# Replacements in a nanobody against a Gemmatimonadota STAS domain-containing protein

Target sequence: MSSIAVVEAPVPSLVAPFRLTSDHRLDFRRASLEALAAAAQAGEPAVSIDLTRTIELDASGLGVLVLLQKRARERGLRTRLVNPARAVREMLQLTRLDSLFELVTLE

Starting nanobody, numbered sequentially: QVQLVESGGGLVQPGGSLRLSCAASRSISGAILMGWYRQAPGKERESVASHNIFDYTRYADSVKGRFTISRDNAKNTVYLQMNSLKPEDTAVYYCTTVYGGRRQTSWGQGTQVTVSS

Predicted complex (target, then binder):
């Protein structure tokens, strides 16, 4: 069942950096896995990454999101990407990975 | 720029098999997506199979279980193994690649596959 963003989402689990690229990969990986652990501990149905301010995504950054999704699925959580900009949406489409994530647009 | 050359097409009887190859002019280890599309006469081009840099594969429902995409990075080649071929698989098959830096889809010239008695 596809998910439509009908709900005012709660506070995101993690705010992503301005550039989700190789320079930020290790820090974002660590933060993402910590956010997953916290969401799982809290009984949340998903780990949420706020991409509102993220303007750039490369294959290295996408790799962290894929890792997060794999780890979240192992624990029964969905991975939610909030406010993905055009650059992020294009990369997901080009790699055919958009179906792995719940994409949410908030006002 | 990348040039893609498909080969391995031909005429085959229903139930037969073919293996398509796609040779790339540059390393495919950096490609974020490799894929196969096909176009039958009078029909729109459709995705058949894809394989991304993270080893995720996707197949059109009409070919699941019969077709397998694979890659050999050392040979800069992508393969499409087609088994249990049916007349409706008759089409021109095109190889595609996408590289993350330019986010451009590259296409080959295509190879004809004809499945007929």
């Amino acid at each position: 069942m596809s998910s439509i963003a009908v709900v005012e989402a709660p506070v995101p689990s993690l705010v992503a950096p301005f550039r989700l690229t190789s320079d930020h990969r290790l820090d974002f990986r660590r933060a993402s896995l910590e956010a997953l652990a916290a969401a799982a501990q809290a009984g949340e149905p998903a780990v949420s990454i706020d991409l509102t301010r993220t303007i750039e995504l490369d294959a290295s950054g996408l790799g962290v999101l894929v890792l997060l999704q794999k780890r979240a699925r192992e624990r029964g959580l969905r991975t939610r990407l909030v406010n993905p900009a055009r650059a992020v949406r294009e990369m997901l489409q080009l790699t055919r990975l958009d179906s792995l994530f719940e994409l949410v647009t908030l006002e | 720029q990348v040039q893609l050359v498909e080969s391995g097409g031909g005429l085959v009887q229903p139930g037969g098999s073919l293996r398509l190859s796609c040779a790339a002019s540059r390393s495919i280890s950096g490609a974020i997506l490799m894929g196969w599309y096909r176009q039958a006469p009078g029909k729109e081009r459709e995705s058949v199979a894809s394989h991304n840099i993270f080893d995720y594969t996707r197949y059109a429902d009409s070919v699941k279980g019969r077709f397998t995409i694979s890659r050999d990075n050392a040979k800069n080649t992508v393969y499409l193994q087609m088994n249990s071929l049916k007349p409706e698989d008759t089409a021109v098959y095109y190889c595609t690649t996408v590289y993350g830096g330019r986010r451009q889809t590259s296409w080959g010239q295509g190879t004809q596959v004809t499945v007929s008695s």

All structures and binding effects were computed rather than measured.

## Round 1: Y56I

Tyr56, in the binder's CDR2 loop, lay against target Val66, Lys70, Leu97 and Leu100. Our model estimated that Y56I greatly diminished binding, so the starting design remained the reference, the best design so far. No reliable pose emerged, perhaps because isoleucine could not span this largely hydrophobic, helical patch.

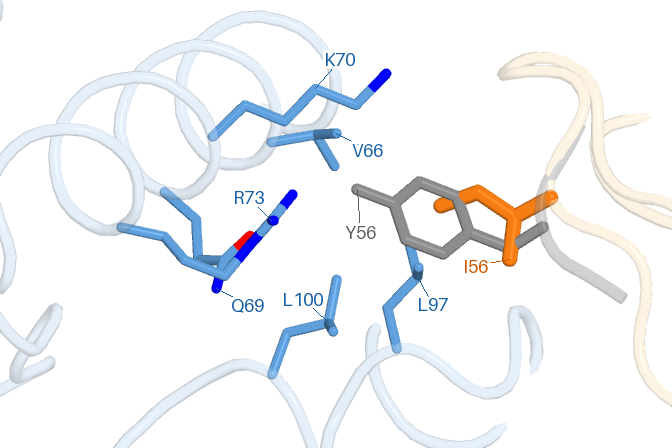
Y56I near target Val66, Lys70, Leu97 and Leu100, with the old side chain gray, the new one orange and target residues blue. Here and below, any dashes link polar atoms that lie close in one sampled model; the description keeps to bonds found in a majority of the models.

## Round 2: V98F

Val98, in the binder's CDR3, touched target Leu94. Against the reference, the V98F variant was predicted to bind much more weakly. It could not be placed with confidence, suggesting too little room for a ring.

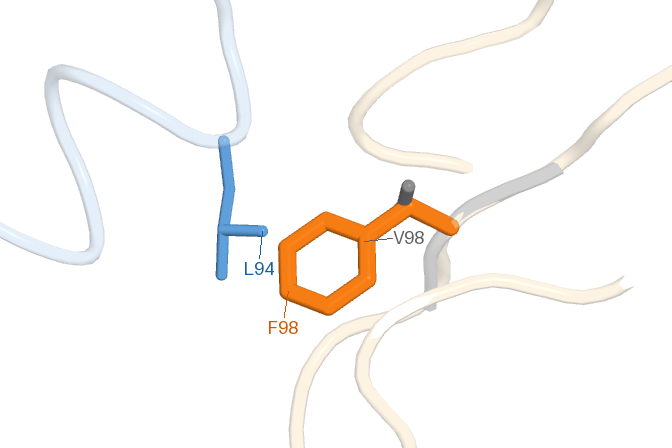
V98F overlaid on the earlier pose, beside target Leu94.

## Round 3: R103K

CDR3 Arg103 hydrogen-bonded to the target backbone at Leu57 and Ala87, formed a salt bridge with Glu90 and contacted Met91 and Leu94. R103K yielded a looser predicted binder. Its pose was uncertain; lysine kept the charge but probably could not reproduce arginine's several hydrogen bonds.

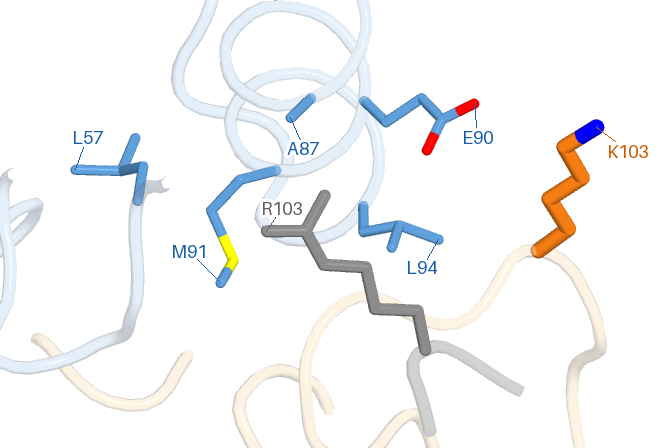
R103K overlaid on the earlier pose, near target Leu57, Ala87 and Glu90.

## Round 4: G100E

CDR3 Gly100 had no stable target contact. G100E was predicted to be favorable and entered the reference. Glutamate packed against target Asp58 and Ala59 and hydrogen-bonded to the Ala59 backbone, where a loop meets a helix. These gains apparently outweighed both the like charge of Asp58 and the loss of binder Arg103's bond to target Ala87.

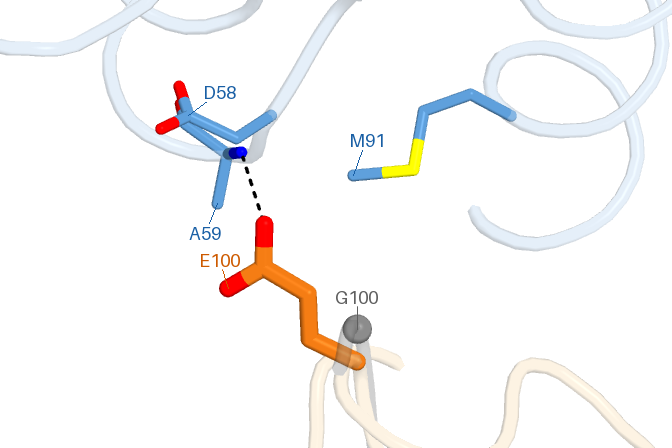
G100E near target Asp58, Ala59 and Met91.

## Round 5: M34V

Met34, in the binder's CDR1, made no consistent contact with the target. Our model estimated that M34V sharply reduced binding. No dependable pose was found, and the contacts did not explain the loss, although methionine may have supported the loop from within.

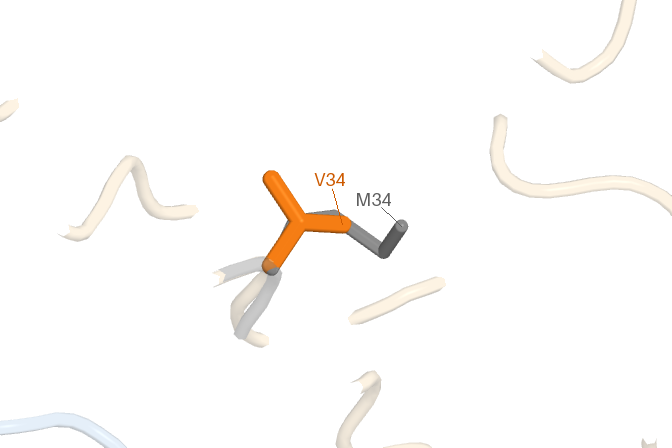
M34V overlaid on the earlier pose, with no target residue close enough to draw.

## Round 6: L33H

CDR1 Leu33 rested on target Thr95 and Arg96. Compared with the reference, L33H was predicted to bind more weakly. Histidine kept both contacts and added target Leu94, while binder Glu100 reached target Met91. The extra contacts did not account for the outcome; a polar ring may have suited this spot less than leucine.

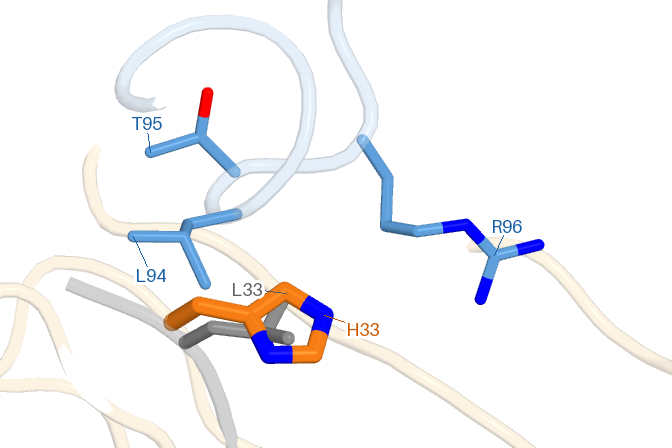
L33H beside target Leu94, Thr95 and Arg96.

## Round 7: I32Y

CDR1 Ile32 packed against target Met91 and Thr95. Applied to this binder, I32Y yielded a much looser modelled complex. Its geometry was uncertain, and tyrosine may have been too bulky for the space.

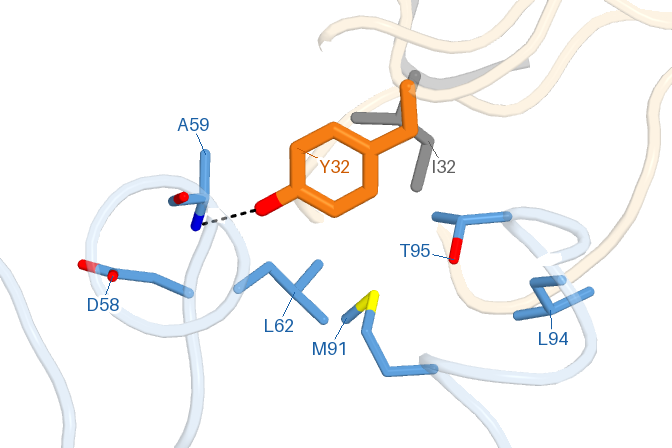
I32Y near target Leu62, Met91 and Thr95.

## Round 8: L33E

Binder Leu33, in contact with target Thr95 and Arg96, was changed to glutamate. The replacement was predicted to be strongly unfavorable. No trustworthy pose resulted, despite the opposite charge on Arg96. Together with L33H, this suggested a preference for nonpolar packing here.

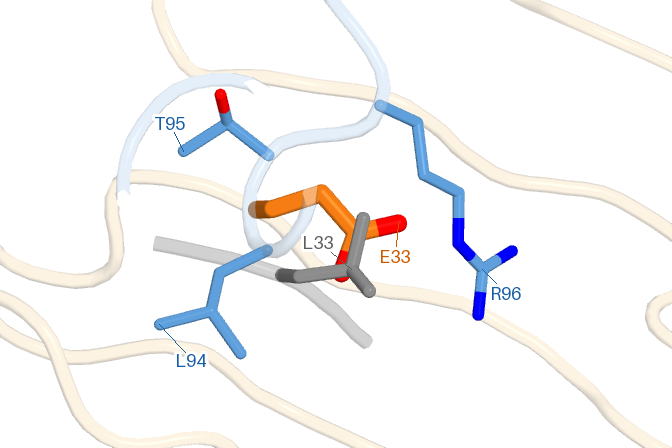
L33E beside target Leu94, Thr95 and Arg96.

## Round 9: F54W

CDR2 Phe54 sat against target Leu62, Gly63, Val66 and Leu97. Our model estimated that F54W greatly weakened binding. The variant had no well-defined placement. Glycine can leave a shallow hollow on a helix, and the surface at Gly63 may have accepted a phenyl ring but not the larger indole.

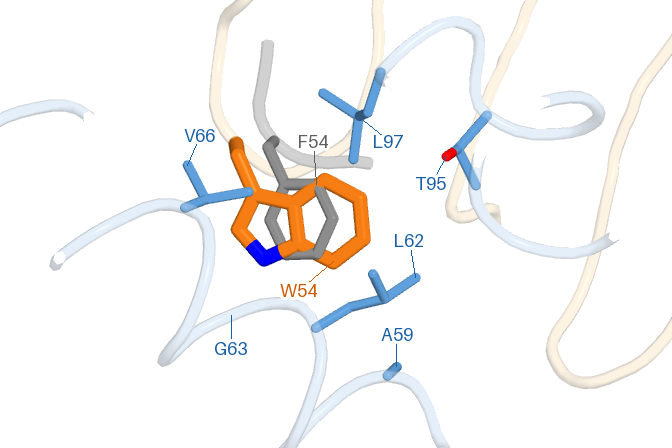
F54W among target Leu62, Gly63, Val66 and Leu97.

## Round 10: I32T

Threonine replaced binder Ile32, which touched target Met91 and Thr95. Relative to the reference, predicted binding was far weaker. No reliable pose was obtained. Threonine is branched like isoleucine but smaller and polar, so this result and I32Y suggested that both size and hydrophobicity mattered.

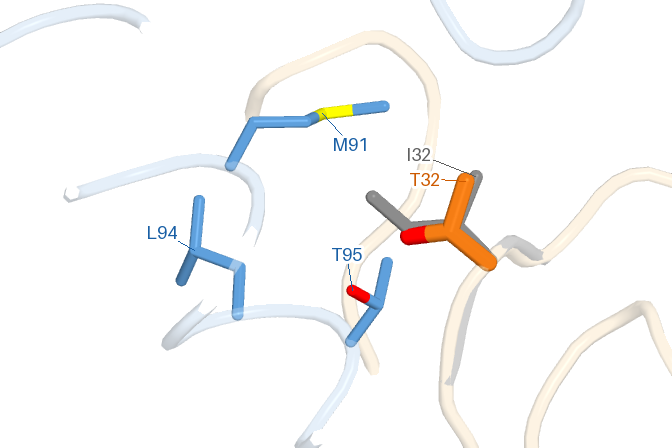
I32T overlaid on the earlier pose, near target Met91, Leu94 and Thr95.

## Round 11: R58D

In the reference, CDR2 Arg58 hydrogen-bonded to the backbone of target Arg96. R58D yielded a tighter predicted binder and was carried forward with G100E. The aspartate only grazed Arg96, while binder Glu100 gained packing against target Met91. Exchanging a positive charge for a negative one near Arg96 plausibly relieved repulsion.

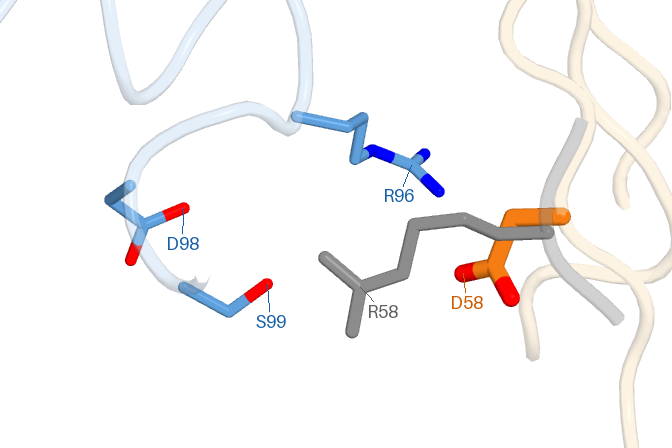
R58D near target Arg96, Asp98 and Ser99.

## Round 12: E100H

Binder Glu100 contacted target Asp58, Ala59 and Met91 and hydrogen-bonded to the Ala59 backbone. E100H was computed to be highly unfavorable. The pose became uncertain. Histidine removed the like-charge pairing with target Asp58 but was probably a poorer partner for the backbone.

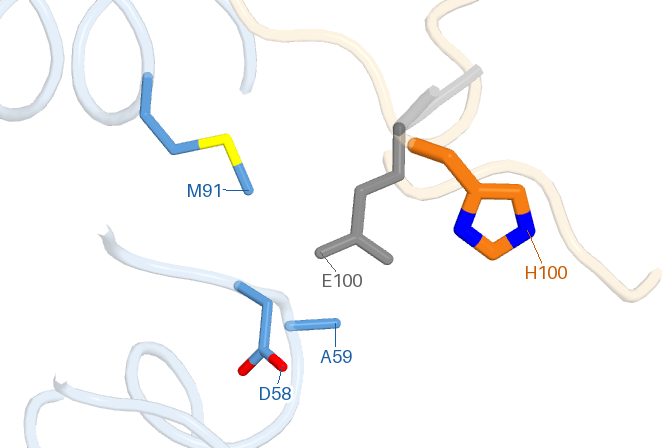
E100H near target Asp58, Ala59 and Met91.

## Round 13: V98K

Lysine replaced binder Val98, which lay against target Leu94. Our model estimated that V98K greatly diminished binding. Lysine still touched Leu94, so the likely cost was a longer, charged side chain at a nonpolar contact. As with V98F, compact valine seemed the better fit.

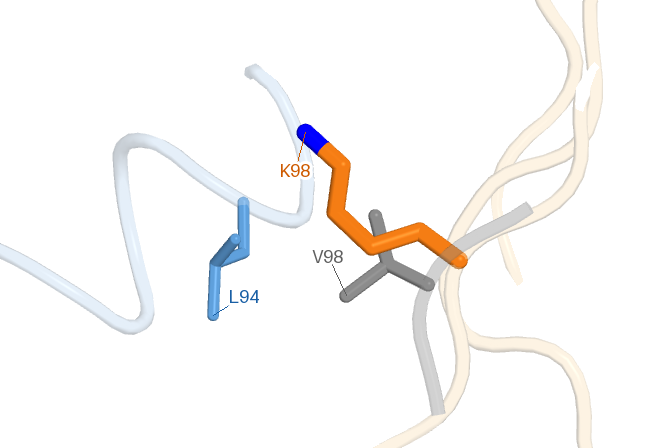
V98K beside target Leu94.

## Round 14: E100P

Proline replaced binder Glu100, the hydrogen-bond partner of target Ala59. Against the reference, the variant was expected to bind far more weakly. It could not be positioned reliably. Proline's side chain cannot form that bond, and its ring may also have distorted CDR3.

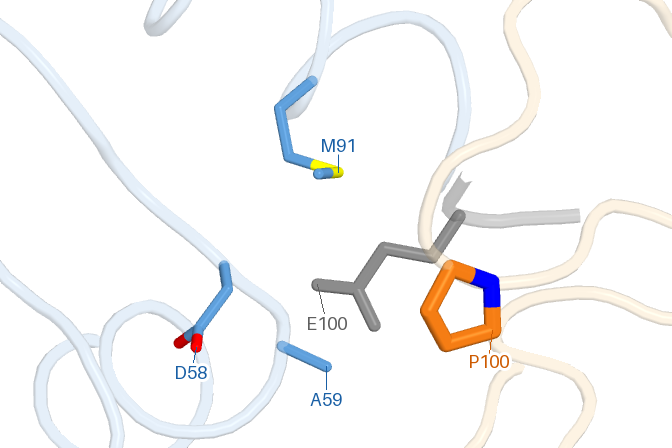
E100P near target Asp58, Ala59 and Met91.

## Round 15: E100M

Methionine, similarly long and flexible, replaced binder Glu100 beside target Asp58, Ala59 and Met91. E100M yielded a much looser predicted binder. No convincing pose emerged, suggesting that reach without the carboxylate was insufficient.

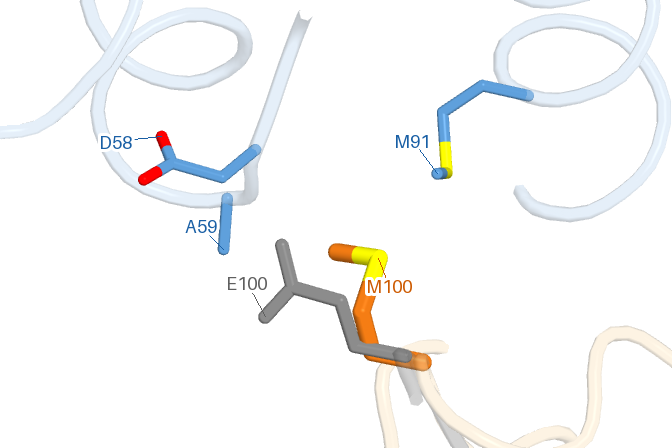
E100M near target Asp58, Ala59 and Met91.

## Round 16: G101S

CDR3 Gly101 lacked any persistent target contact. G101S was predicted to be favorable and joined R58D/G100E in the reference. Serine made no persistent contact either, leaving the gain unexplained by the interface. Being less flexible than glycine, it may have steadied the loop next to binder Glu100.

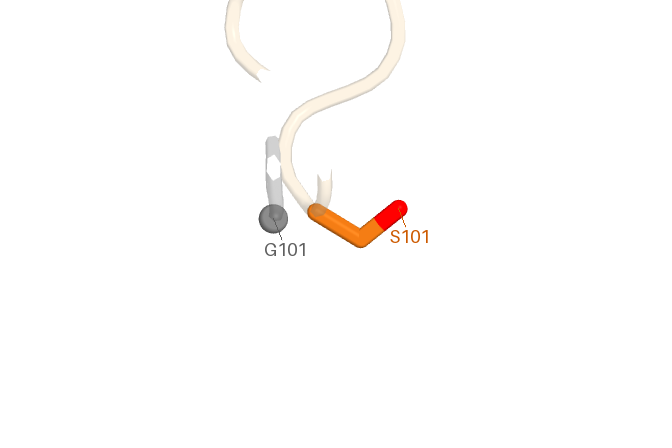
G101S, with no target residue close enough to draw.

## Round 17: N52G

CDR2 Asn52 hydrogen-bonded to the backbone of target Thr95. Our model estimated that N52G sharply reduced binding. Glycine made no stable contact, binder Phe54 lost target Leu62 and Leu97, and binder Arg103 lost target Leu94, although binder Ile53 gained target Leu62. Asparagine therefore appeared to hold the wider interface in register.

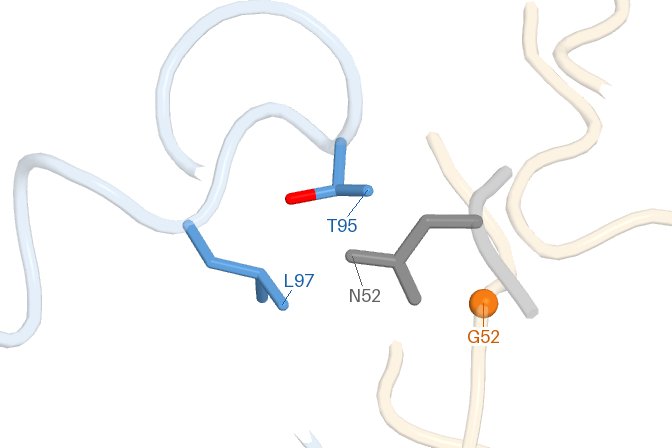
N52G near target Thr95 and Leu97.

## Round 18: R103F

Binder Arg103 now hydrogen-bonded to the target's Leu57 backbone and lay against its Leu94. Compared with the reference, R103F was predicted to bind much more weakly. Phenylalanine touched only target Met91. As with R103K, the missing guanidinium group was the likely cause.

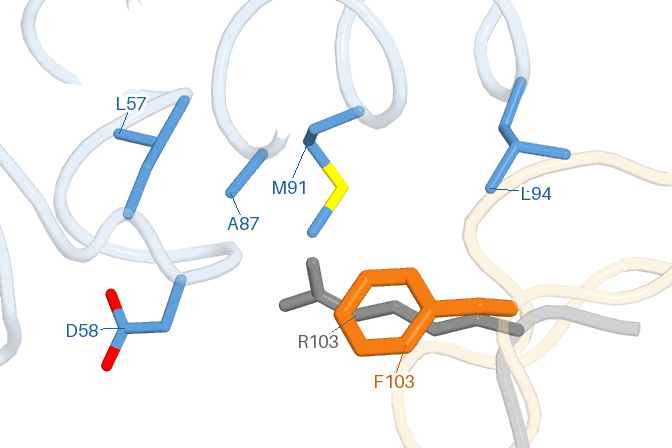
R103F near target Leu57, Met91 and Leu94.

## Round 19: E100L

Leucine replaced binder Glu100, which still contacted target Asp58, Ala59 and Met91. Applied to this binder, E100L gave far looser predicted binding. Leucine retained packing with target Asp58 and Met91 but lost Ala59, and binder Arg103 lost its bond to target Leu57. Packing apparently could not substitute for these backbone hydrogen bonds.

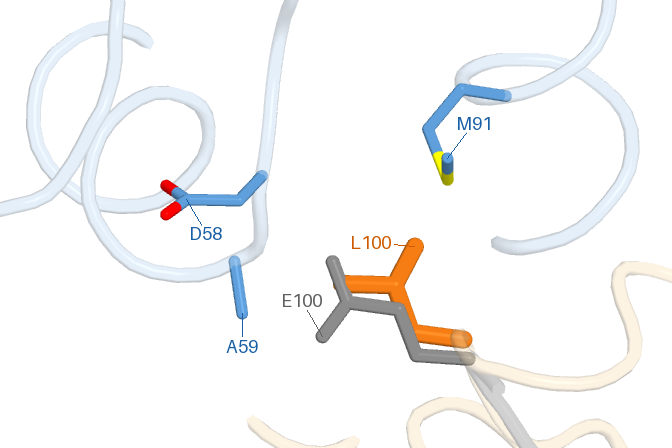
E100L near target Asp58, Ala59 and Met91.

## R58D/G100E/G101S and the target's preferences

The best design carried R58D/G100E/G101S. It had a confidently modelled interface and was predicted to bind far better than the starting nanobody.

Final sequence: QVQLVESGGGLVQPGGSLRLSCAASRSISGAILMGWYRQAPGKERESVASHNIFDYTDYADSVKGRFTISRDNAKNTVYLQMNSLKPEDTAVYYCTTVYESRRQTSWGQGTQVTVSS

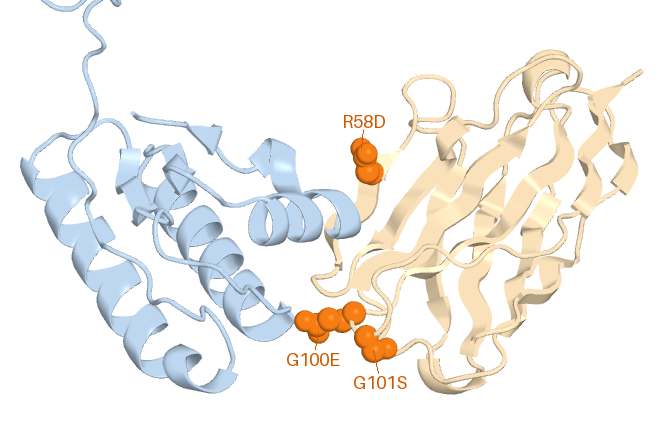
The final complex, with the target pale blue, the binder pale orange and the R58D/G100E/G101S side chains as orange spheres.

The predictions favored closely fitted nonpolar packing on the target's helices. Binder Phe54 and Tyr56 supplied aromatic rings around target Val66 and Leu97, while binder Ile32, Leu33 and Val98 supplied aliphatic contacts with target Met91 and the stretch from Leu94 to Arg96.

They also favored three polar anchors to the target backbone: binder Asn52 to Thr95, Glu100 to Ala59 and Arg103 to Leu57. Aspartate was preferred to arginine at binder position 58, near target Arg96, and serine to glycine at 101. Framework Tyr37 and Ser47 hydrogen-bonded to target Arg96 but were never varied.

The predictions argued against enlarging the binder's side chains at 32, 54 or 98, shrinking those at 34 or 56, adding polarity to the aliphatic contacts, or giving up a backbone anchor, even to remove a nearby like charge.